# Changing an antibody Fv against a stress responsive A/B barrel domain protein

The target, a stress responsive A/B barrel domain protein: MTEQTRRSFLGRLAKGAALGGLLLLPGQPASAGSAKKGFIHQVYFWLRKPENEQDKARLLEGLRMLSKVKTIREYHIGVPAGATRDVVDASYAISWMLVFKDKAAQDAYQVDPIHLKFVEEYSALWSKVVVYDSIAVE

The starting antibody Fv: VH: QVQLVQSGAEVKKPGASVKVSCKAFGYTSTPYLMHWVRQAPGQGLEWVGWINPEFGKTNYAQKFQGRVTMTRDTSISTAYMELSRLRSDDTAVYYCARRLIYEGGKIIWGQGTMVTVSS VL: DIQMTQSPSSVSASVGDRVTIACRASESIGTFLNWYQQRPGKAPQLLIYAASYLASGVPSRFSGSGSGTDFTLTINSLQPEDFATYYCQQAYTTSPTFGGGTKLEIK

Modelled complex:
């Protein structure tokens, strides 16, 4: 657990509406009834050098480039929000959340030239990545 | 830890085909692209292509388009490169290489497979 | 295709020397440049990524610089294990290309 004071994750998403894109508001469920209604790709990065602000800035630069992949419906780039409850894992440095139309759109993202460039240029910055993929049930 | 082990050396005549295998050991997560790179004796490195083992998508250097086919068998963690209509200037060591994207972006290489094309 | 040109093709140097190797891209590649070291009979190993970042475990006597089309690898105070061939490689496109290599030989 970091000692950083953090704002709630939901508050950060609400402020992100000005970032010039299709942003899903925090707490809105995907449309009910079908996996076709959304695919969420959530990624958490741990930096190789956790206290290095230049490496953090470099990873953010890479994610801004990666956000230009056309199959992305919405995205969020974040940091730990400061919640301290036992179930909150705030040990990551950067979070990367994507919404796709469906699994096929996410598959296309994985092989997109921009994604390949991102991995080549930036992947040595992190020591660990964790990914959670989900499809809508509501 | 993670290792790439390639099939053994091959001697072929011009016009034949060769298929080199690259088996991955010691990893538990889905790997990223598998690259193939060759090096003729006394020469530099030359990129041949890559395959995404999860989806089977490939990308080949223009020089090899129409002569190279890359495939994989995910059940045995093995990638393959097949080169057809061999010529004497295809004589090279062929390497597979992979970036470990979930482990700090390390690149690991197979030991190389010597392919000799001679009449 | 992006052509990568290395110079010199070979260099002779002594232990303790400082050596500089150049790599030029035929068009701008930003900082999407890797350097590899290859010892005789071995597979290449990543040395530098993103033009200037050392790969894990690489000694600090190695450094990289440059952006756009012109890049430099510098080895300060050569050690016996540094006698190898060095390759640059652009990572800007999905079809990477290598430079022709620079062989570093003991004088």

The site follows a largely helical stretch of the target from D107 to L125, through loop residue W126 to strand residue V129, with R48 and the helix bearing R58 alongside. Binder residues are marked VH or VL, and unmarked residues are the target's. Numbering is sequential along each chain.

All structures are modeled, and the effects on binding are estimates that no experiment has tested. Each round alters the template, the best design so far, and only helpful rounds are carried forward.

## VH R99L + VL N34P

VH R99 forms a salt bridge with E120 and a hydrogen bond to S123, while VL N34 hydrogen-bonds to E120. What happens with leucine and proline in their places?

The pair is predicted to be harmful. No reliable pose emerges. Neither new side chain can make those polar bonds, and proline may distort the backbone, but their effects cannot be separated.

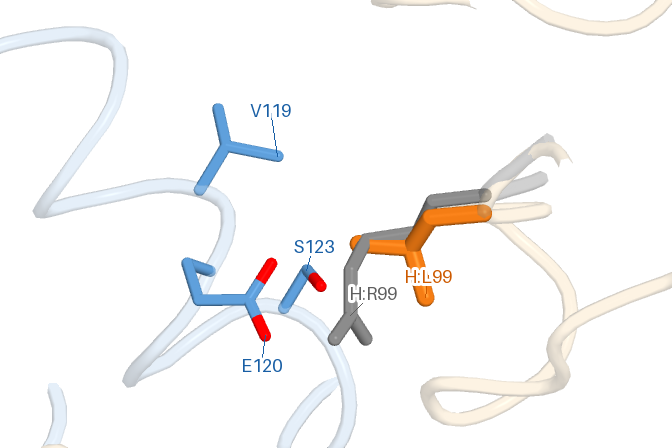
VH R99L overlaid on the template's pose near V119, E120 and S123, with the old side chain gray, the new orange and target residues blue. Dashes in these pictures mark polar contacts in a single prediction; the discussion ignores those that don't recur across predictions.

## VH L100P

VH L100, in CDR-H3, makes no lasting contact with the target. How does proline fare here?

It is predicted to be harmful, and the binder's placement becomes uncertain. Proline restricts the backbone and may bend the loop that positions the neighboring contact residues.

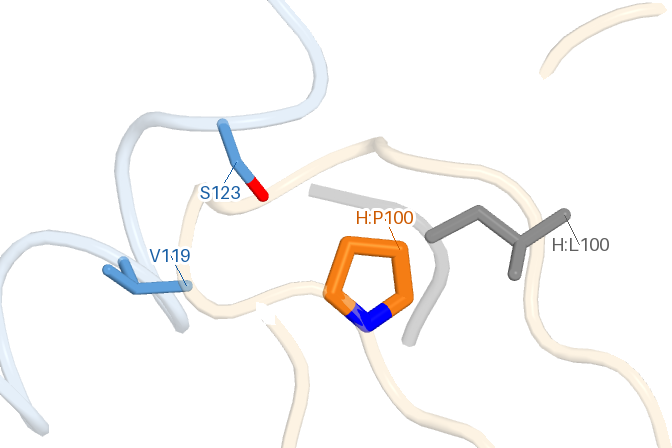
VH L100P overlaid on the template's pose near V119 and S123.

## VH N52Y

In CDR-H2, VH N52 only grazes V111. What does tyrosine do?

This change is predicted to be very helpful and enters the template. VH Y52 rests against V111 and L116, suggesting that its ring covers a nonpolar patch that asparagine leaves open. Elsewhere, VL F32 gains contact with Y122, while VL T31 loses its bond to E121.

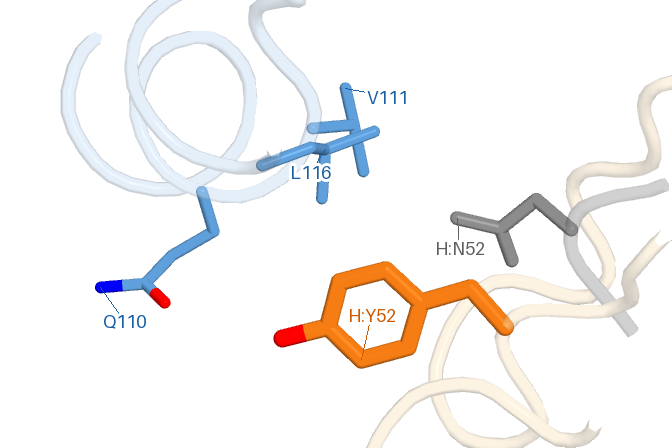
VH N52Y with Q110, V111 and L116.

## VH G104M

The backbone of VH G104, in CDR-H3, hydrogen-bonds to R48. What follows from giving it a methionine side chain?

The result is predicted to be very harmful. With no dependable pose, the reason is a guess: the loop may need glycine's flexibility or lack room for methionine.

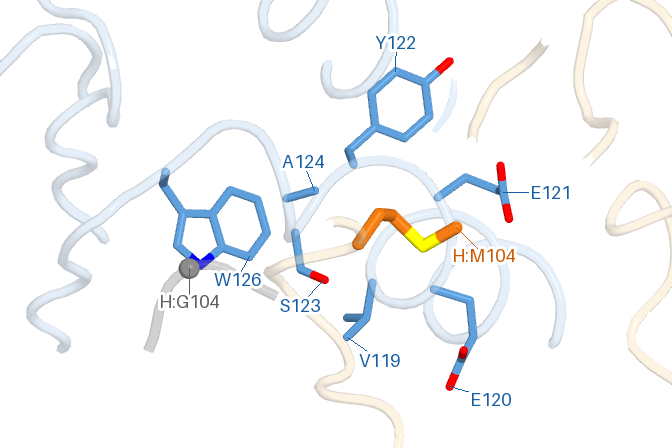
VH G104M overlaid on the template's pose near V119 through A124 and W126.

## VH R99N

VH R99, in CDR-H3, lies against E120, pairing with its charge and bonding to its backbone. How does the shorter, neutral asparagine compare?

The swap is predicted to be harmless but no better, so the template stands. VH N99 hydrogen-bonds to S123, and VH Y52 gains a bond to Q110. These may offset the lost salt bridge.

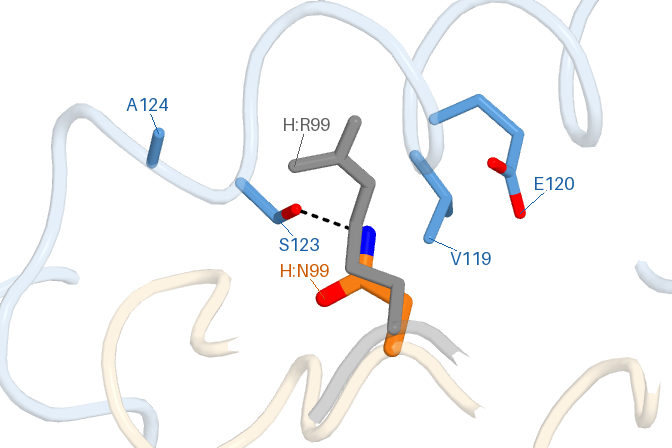
VH R99N with V119, E120, S123 and A124.

## VH Y32G + VH F55H

VH Y32, in CDR-H1, touches L116 and V119 and bonds to the L116 backbone. VH F55, in CDR-H2, covers D107, Q110 and V111. What if they become glycine and histidine?

Together they are predicted to be harmless, without gain. VH G32 has no stable contact, VH H55 keeps only V111, and the VH R99 salt bridge disappears. VH K57 gains a bond to the V111 backbone, but the contacts do not readily explain the tolerance.

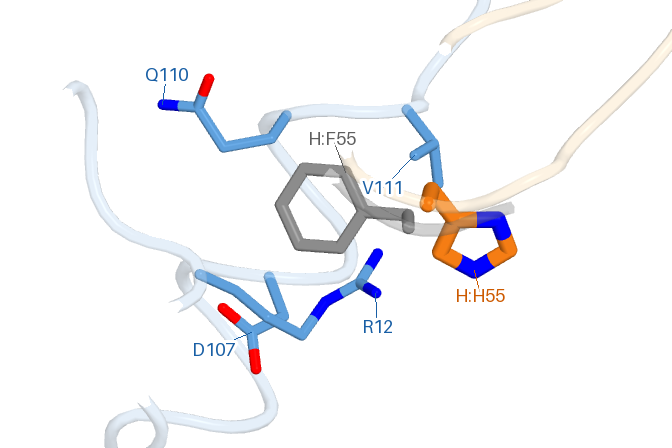
VH F55H with D107, Q110 and V111.

## VL T94D

VL T94, in CDR-L3, sits against P113 and L116. Does a negative charge here matter?

Aspartate is predicted to be neutral in effect. It only brushes those residues, suggesting that threonine's packing contributes little.

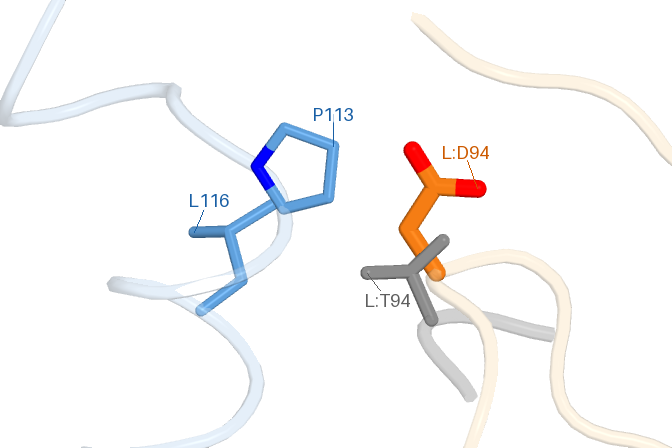
VL T94D with P113 and L116.

## VH I101Y

In CDR-H3, VH I101 touches V119, and its backbone hydrogen-bonds to W126. How does tyrosine compare?

It is predicted to be harmless, with no advantage. Both contacts persist, probably because the ring can also cover V119 and the backbone bond needs no particular side chain.

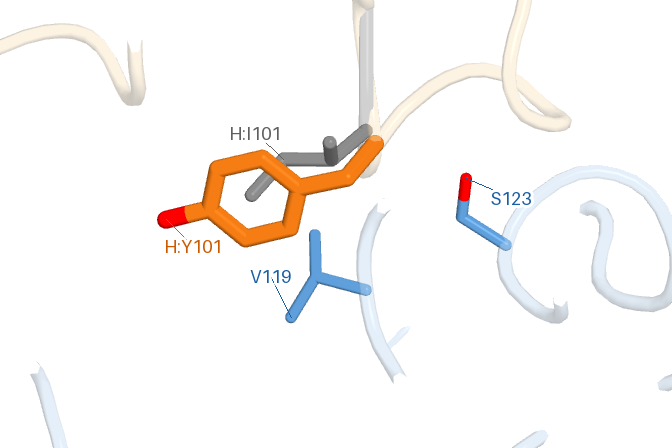
VH I101Y with V119 and S123.

## VH H35N

VH H35, in CDR-H1, just reaches E120. What comes of shortening it to asparagine?

The change is predicted to be inconsequential. VH N35 makes no persistent contact, and VH Y32 and VH R99 lose bonds to the target's backbone, which apparently matter little here.

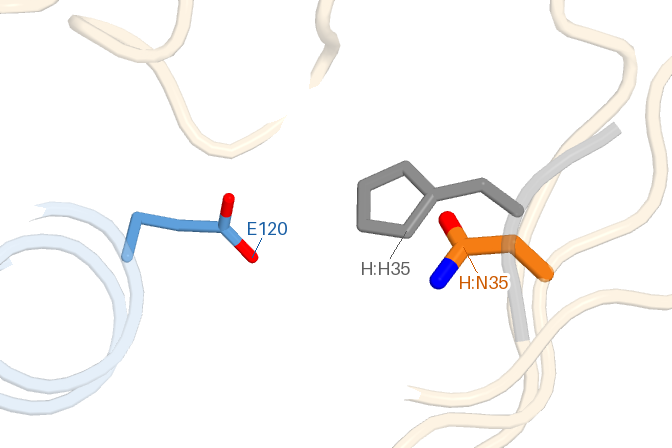
VH H35N with E120.

## VL Y92G

VL Y92, in CDR-L3, hydrogen-bonds to K117 through its own backbone. What does removing the side chain do?

Glycine is predicted to be helpful and joins the template. The K117 bond survives, VH Y52 bonds to Q110, and VH R99 loses its salt bridge. The loop may settle more easily without the ring, though the contacts give no clear explanation.

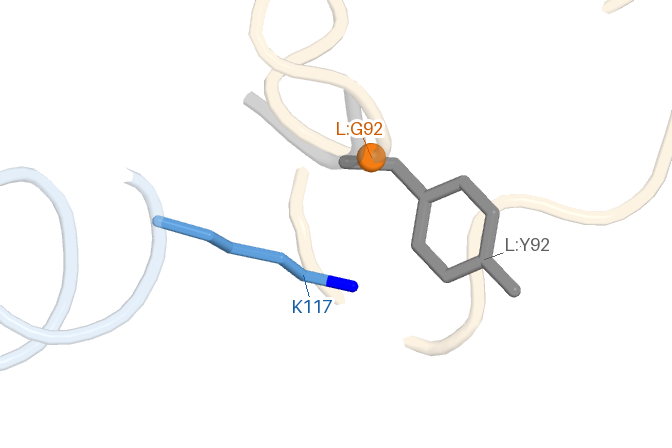
VL Y92G with K117.

## VH Y102L + VH G105V

Within CDR-H3, VH Y102 leans on V129, and VH G105 skims S123 and A124. How do leucine and valine fare?

This combination is predicted to be very harmful. VH L102 retains V129 and adds a backbone-to-backbone bond, and VH V105 meets A124. However, the pose shifts, separating VL F32 from K117 and VL A91 from E121. Valine's bulk could be responsible, but neither change is tested alone.

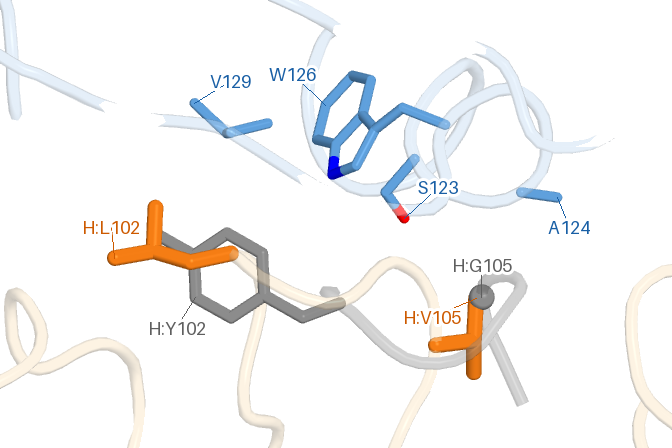
VH Y102L + VH G105V with S123, A124, W126 and V129.

## VH Y32I + VH I107L

VH Y32 touches V119 and bonds to the L116 backbone, while VH I107, in CDR-H3, has no regular target contact. What do isoleucine and leucine, respectively, bring?

The pair is predicted to be helpful, and both enter the template. VH I32 keeps V119, a plausible nonpolar match, while VH L107 still lacks a steady partner. VL T31 gains a bond to R58 and VL Y49 reaches L125, as VL T94 leaves L116. Neither change can be credited alone.

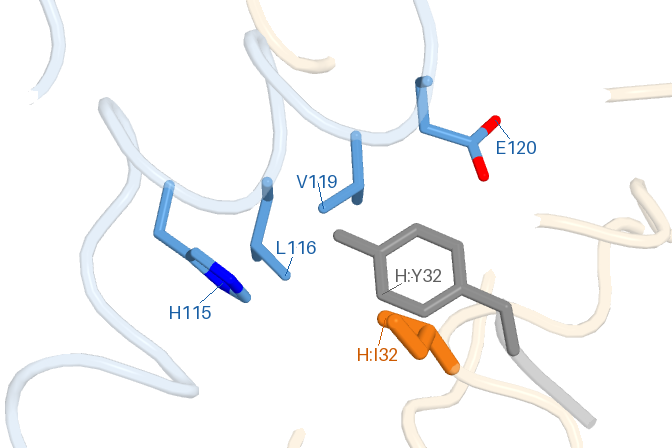
VH Y32I with H115, L116, V119 and E120.

## VH Y52Q

VH Y52 hydrogen-bonds to Q110 and lies across Q110, V111 and L116. What is the effect of glutamine?

It is predicted to be harmful. Only the V111 contact remains. Like asparagine, glutamine seems to lack the broad surface that this patch favors.

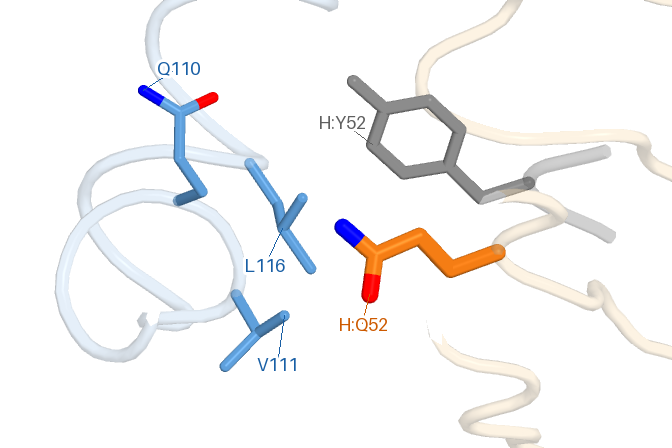
VH Y52Q with Q110, V111 and L116.

## VH F55L

VH F55 covers D107, Q110 and V111. How does leucine, also nonpolar, compare?

Leucine is predicted to be very harmful. It keeps only D107, and the VL T31 bond to R58 and VL Y49 contact with L125 vanish. Since histidine is tolerated in an earlier pair, a flat ring may matter more than hydrophobicity.

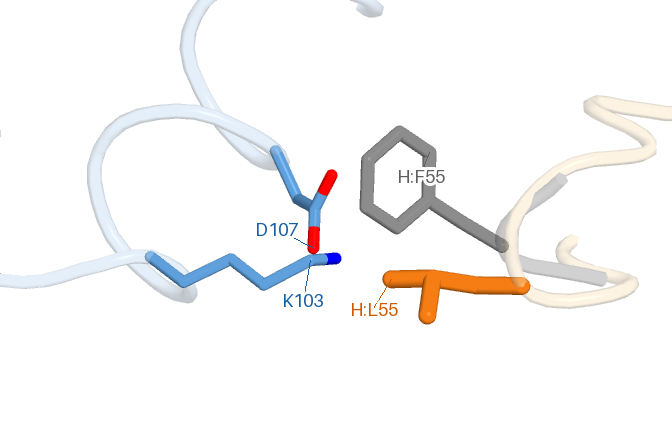
VH F55L near K103 and D107, with the template overlaid on the new pose.

## VH I101W + VL A50W

VH I101 touches V119 and S123 and bonds through its backbone to W126. VL A50, in CDR-L2, scarcely meets R58. What if both become tryptophan?

The double change is predicted to be harmful. VH W101 keeps the old contacts, and VL W50 spreads over R58, E121, Y122 and L125, bonding to the E121 backbone. Yet VL N34 loses E121 and VL Y49 loses L125, so the added bulk may displace useful neighbors.

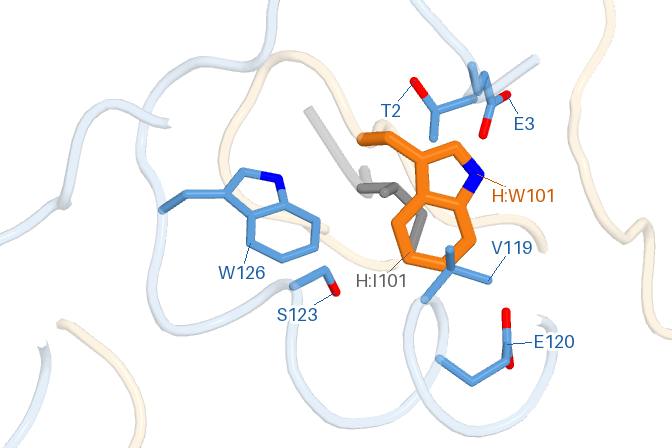
VH I101W with V119, E120, S123 and W126.

## VL Y53F

VL Y53, in CDR-L2, rests on R58. What happens without its hydroxyl?

The loss is predicted to be harmless, leaving the template as it is. VL F53 touches Q54, D55, R58 and L125. The ring, common to both residues, may be what counts.

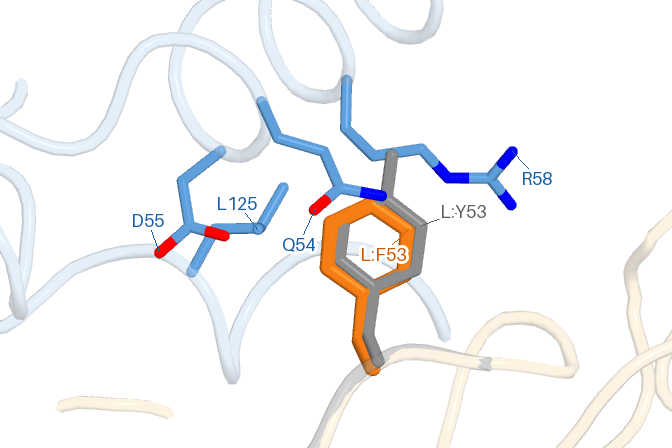
VL Y53F with Q54, D55, R58 and L125.

## VH F55Y + VL N34D

VH F55 contacts D107, Q110 and V111, and VL N34, in CDR-L1, hydrogen-bonds to E121. What do tyrosine and aspartate do there?

Together they are predicted to be very harmful. VH Y55 preserves the packing and adds a bond to D107, but VL D34 puts a negative charge beside E121. Repulsion is the likelier cause, although the pairing leaves this unproven.

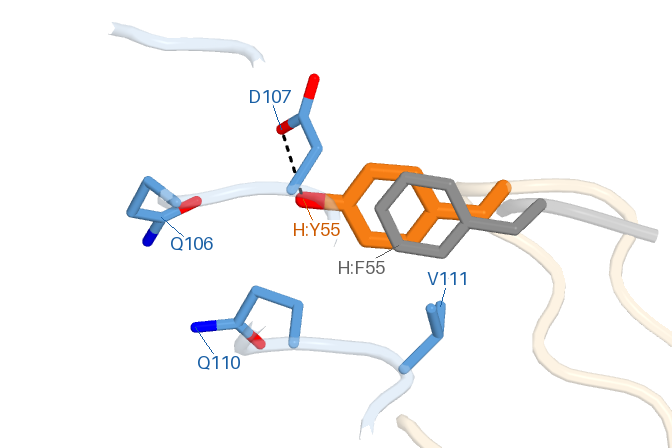
VH F55Y with Q106, D107, Q110 and V111.

## VH Y32I + VH N52Y + VH I107L + VL Y92G

The best design overall carries these changes and is predicted to bind far better than the start: VH: QVQLVQSGAEVKKPGASVKVSCKAFGYTSTPILMHWVRQAPGQGLEWVGWIYPEFGKTNYAQKFQGRVTMTRDTSISTAYMELSRLRSDDTAVYYCARRLIYEGGKLIWGQGTMVTVSS VL: DIQMTQSPSSVSASVGDRVTIACRASESIGTFLNWYQQRPGKAPQLLIYAASYLASGVPSRFSGSGSGTDFTLTINSLQPEDFATYYCQQAGTTSPTFGGGTKLEIK

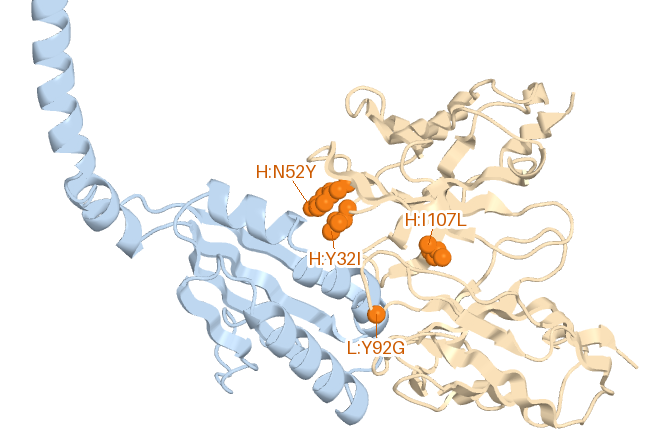
The whole complex, with the target pale blue, the binder pale orange and side chains that differ from the start as orange spheres.

## What this target wants

The predictions favor aromatic rings in CDR-H2: tyrosine at VH 52 over Q110, V111 and L116, and phenylalanine at VH 55 beside D107. Nonpolar VH I32, VH L33, VH W50 and VH I101 cover L116 and V119. Neutral VL N34 suits E121, while VH 101 and VL 92 bond through their backbones, with glycine preferred to tyrosine at the latter. The VH R99 salt bridge appears dispensable.

The predictions disfavor amides at VH 52, leucine at VH 55, proline at VH 100 and methionine in place of VH G104. Paired changes also caution, less certainly, against aspartate or proline at VL 34 and added bulk at VH 105 or VL 50, even where it creates new contacts.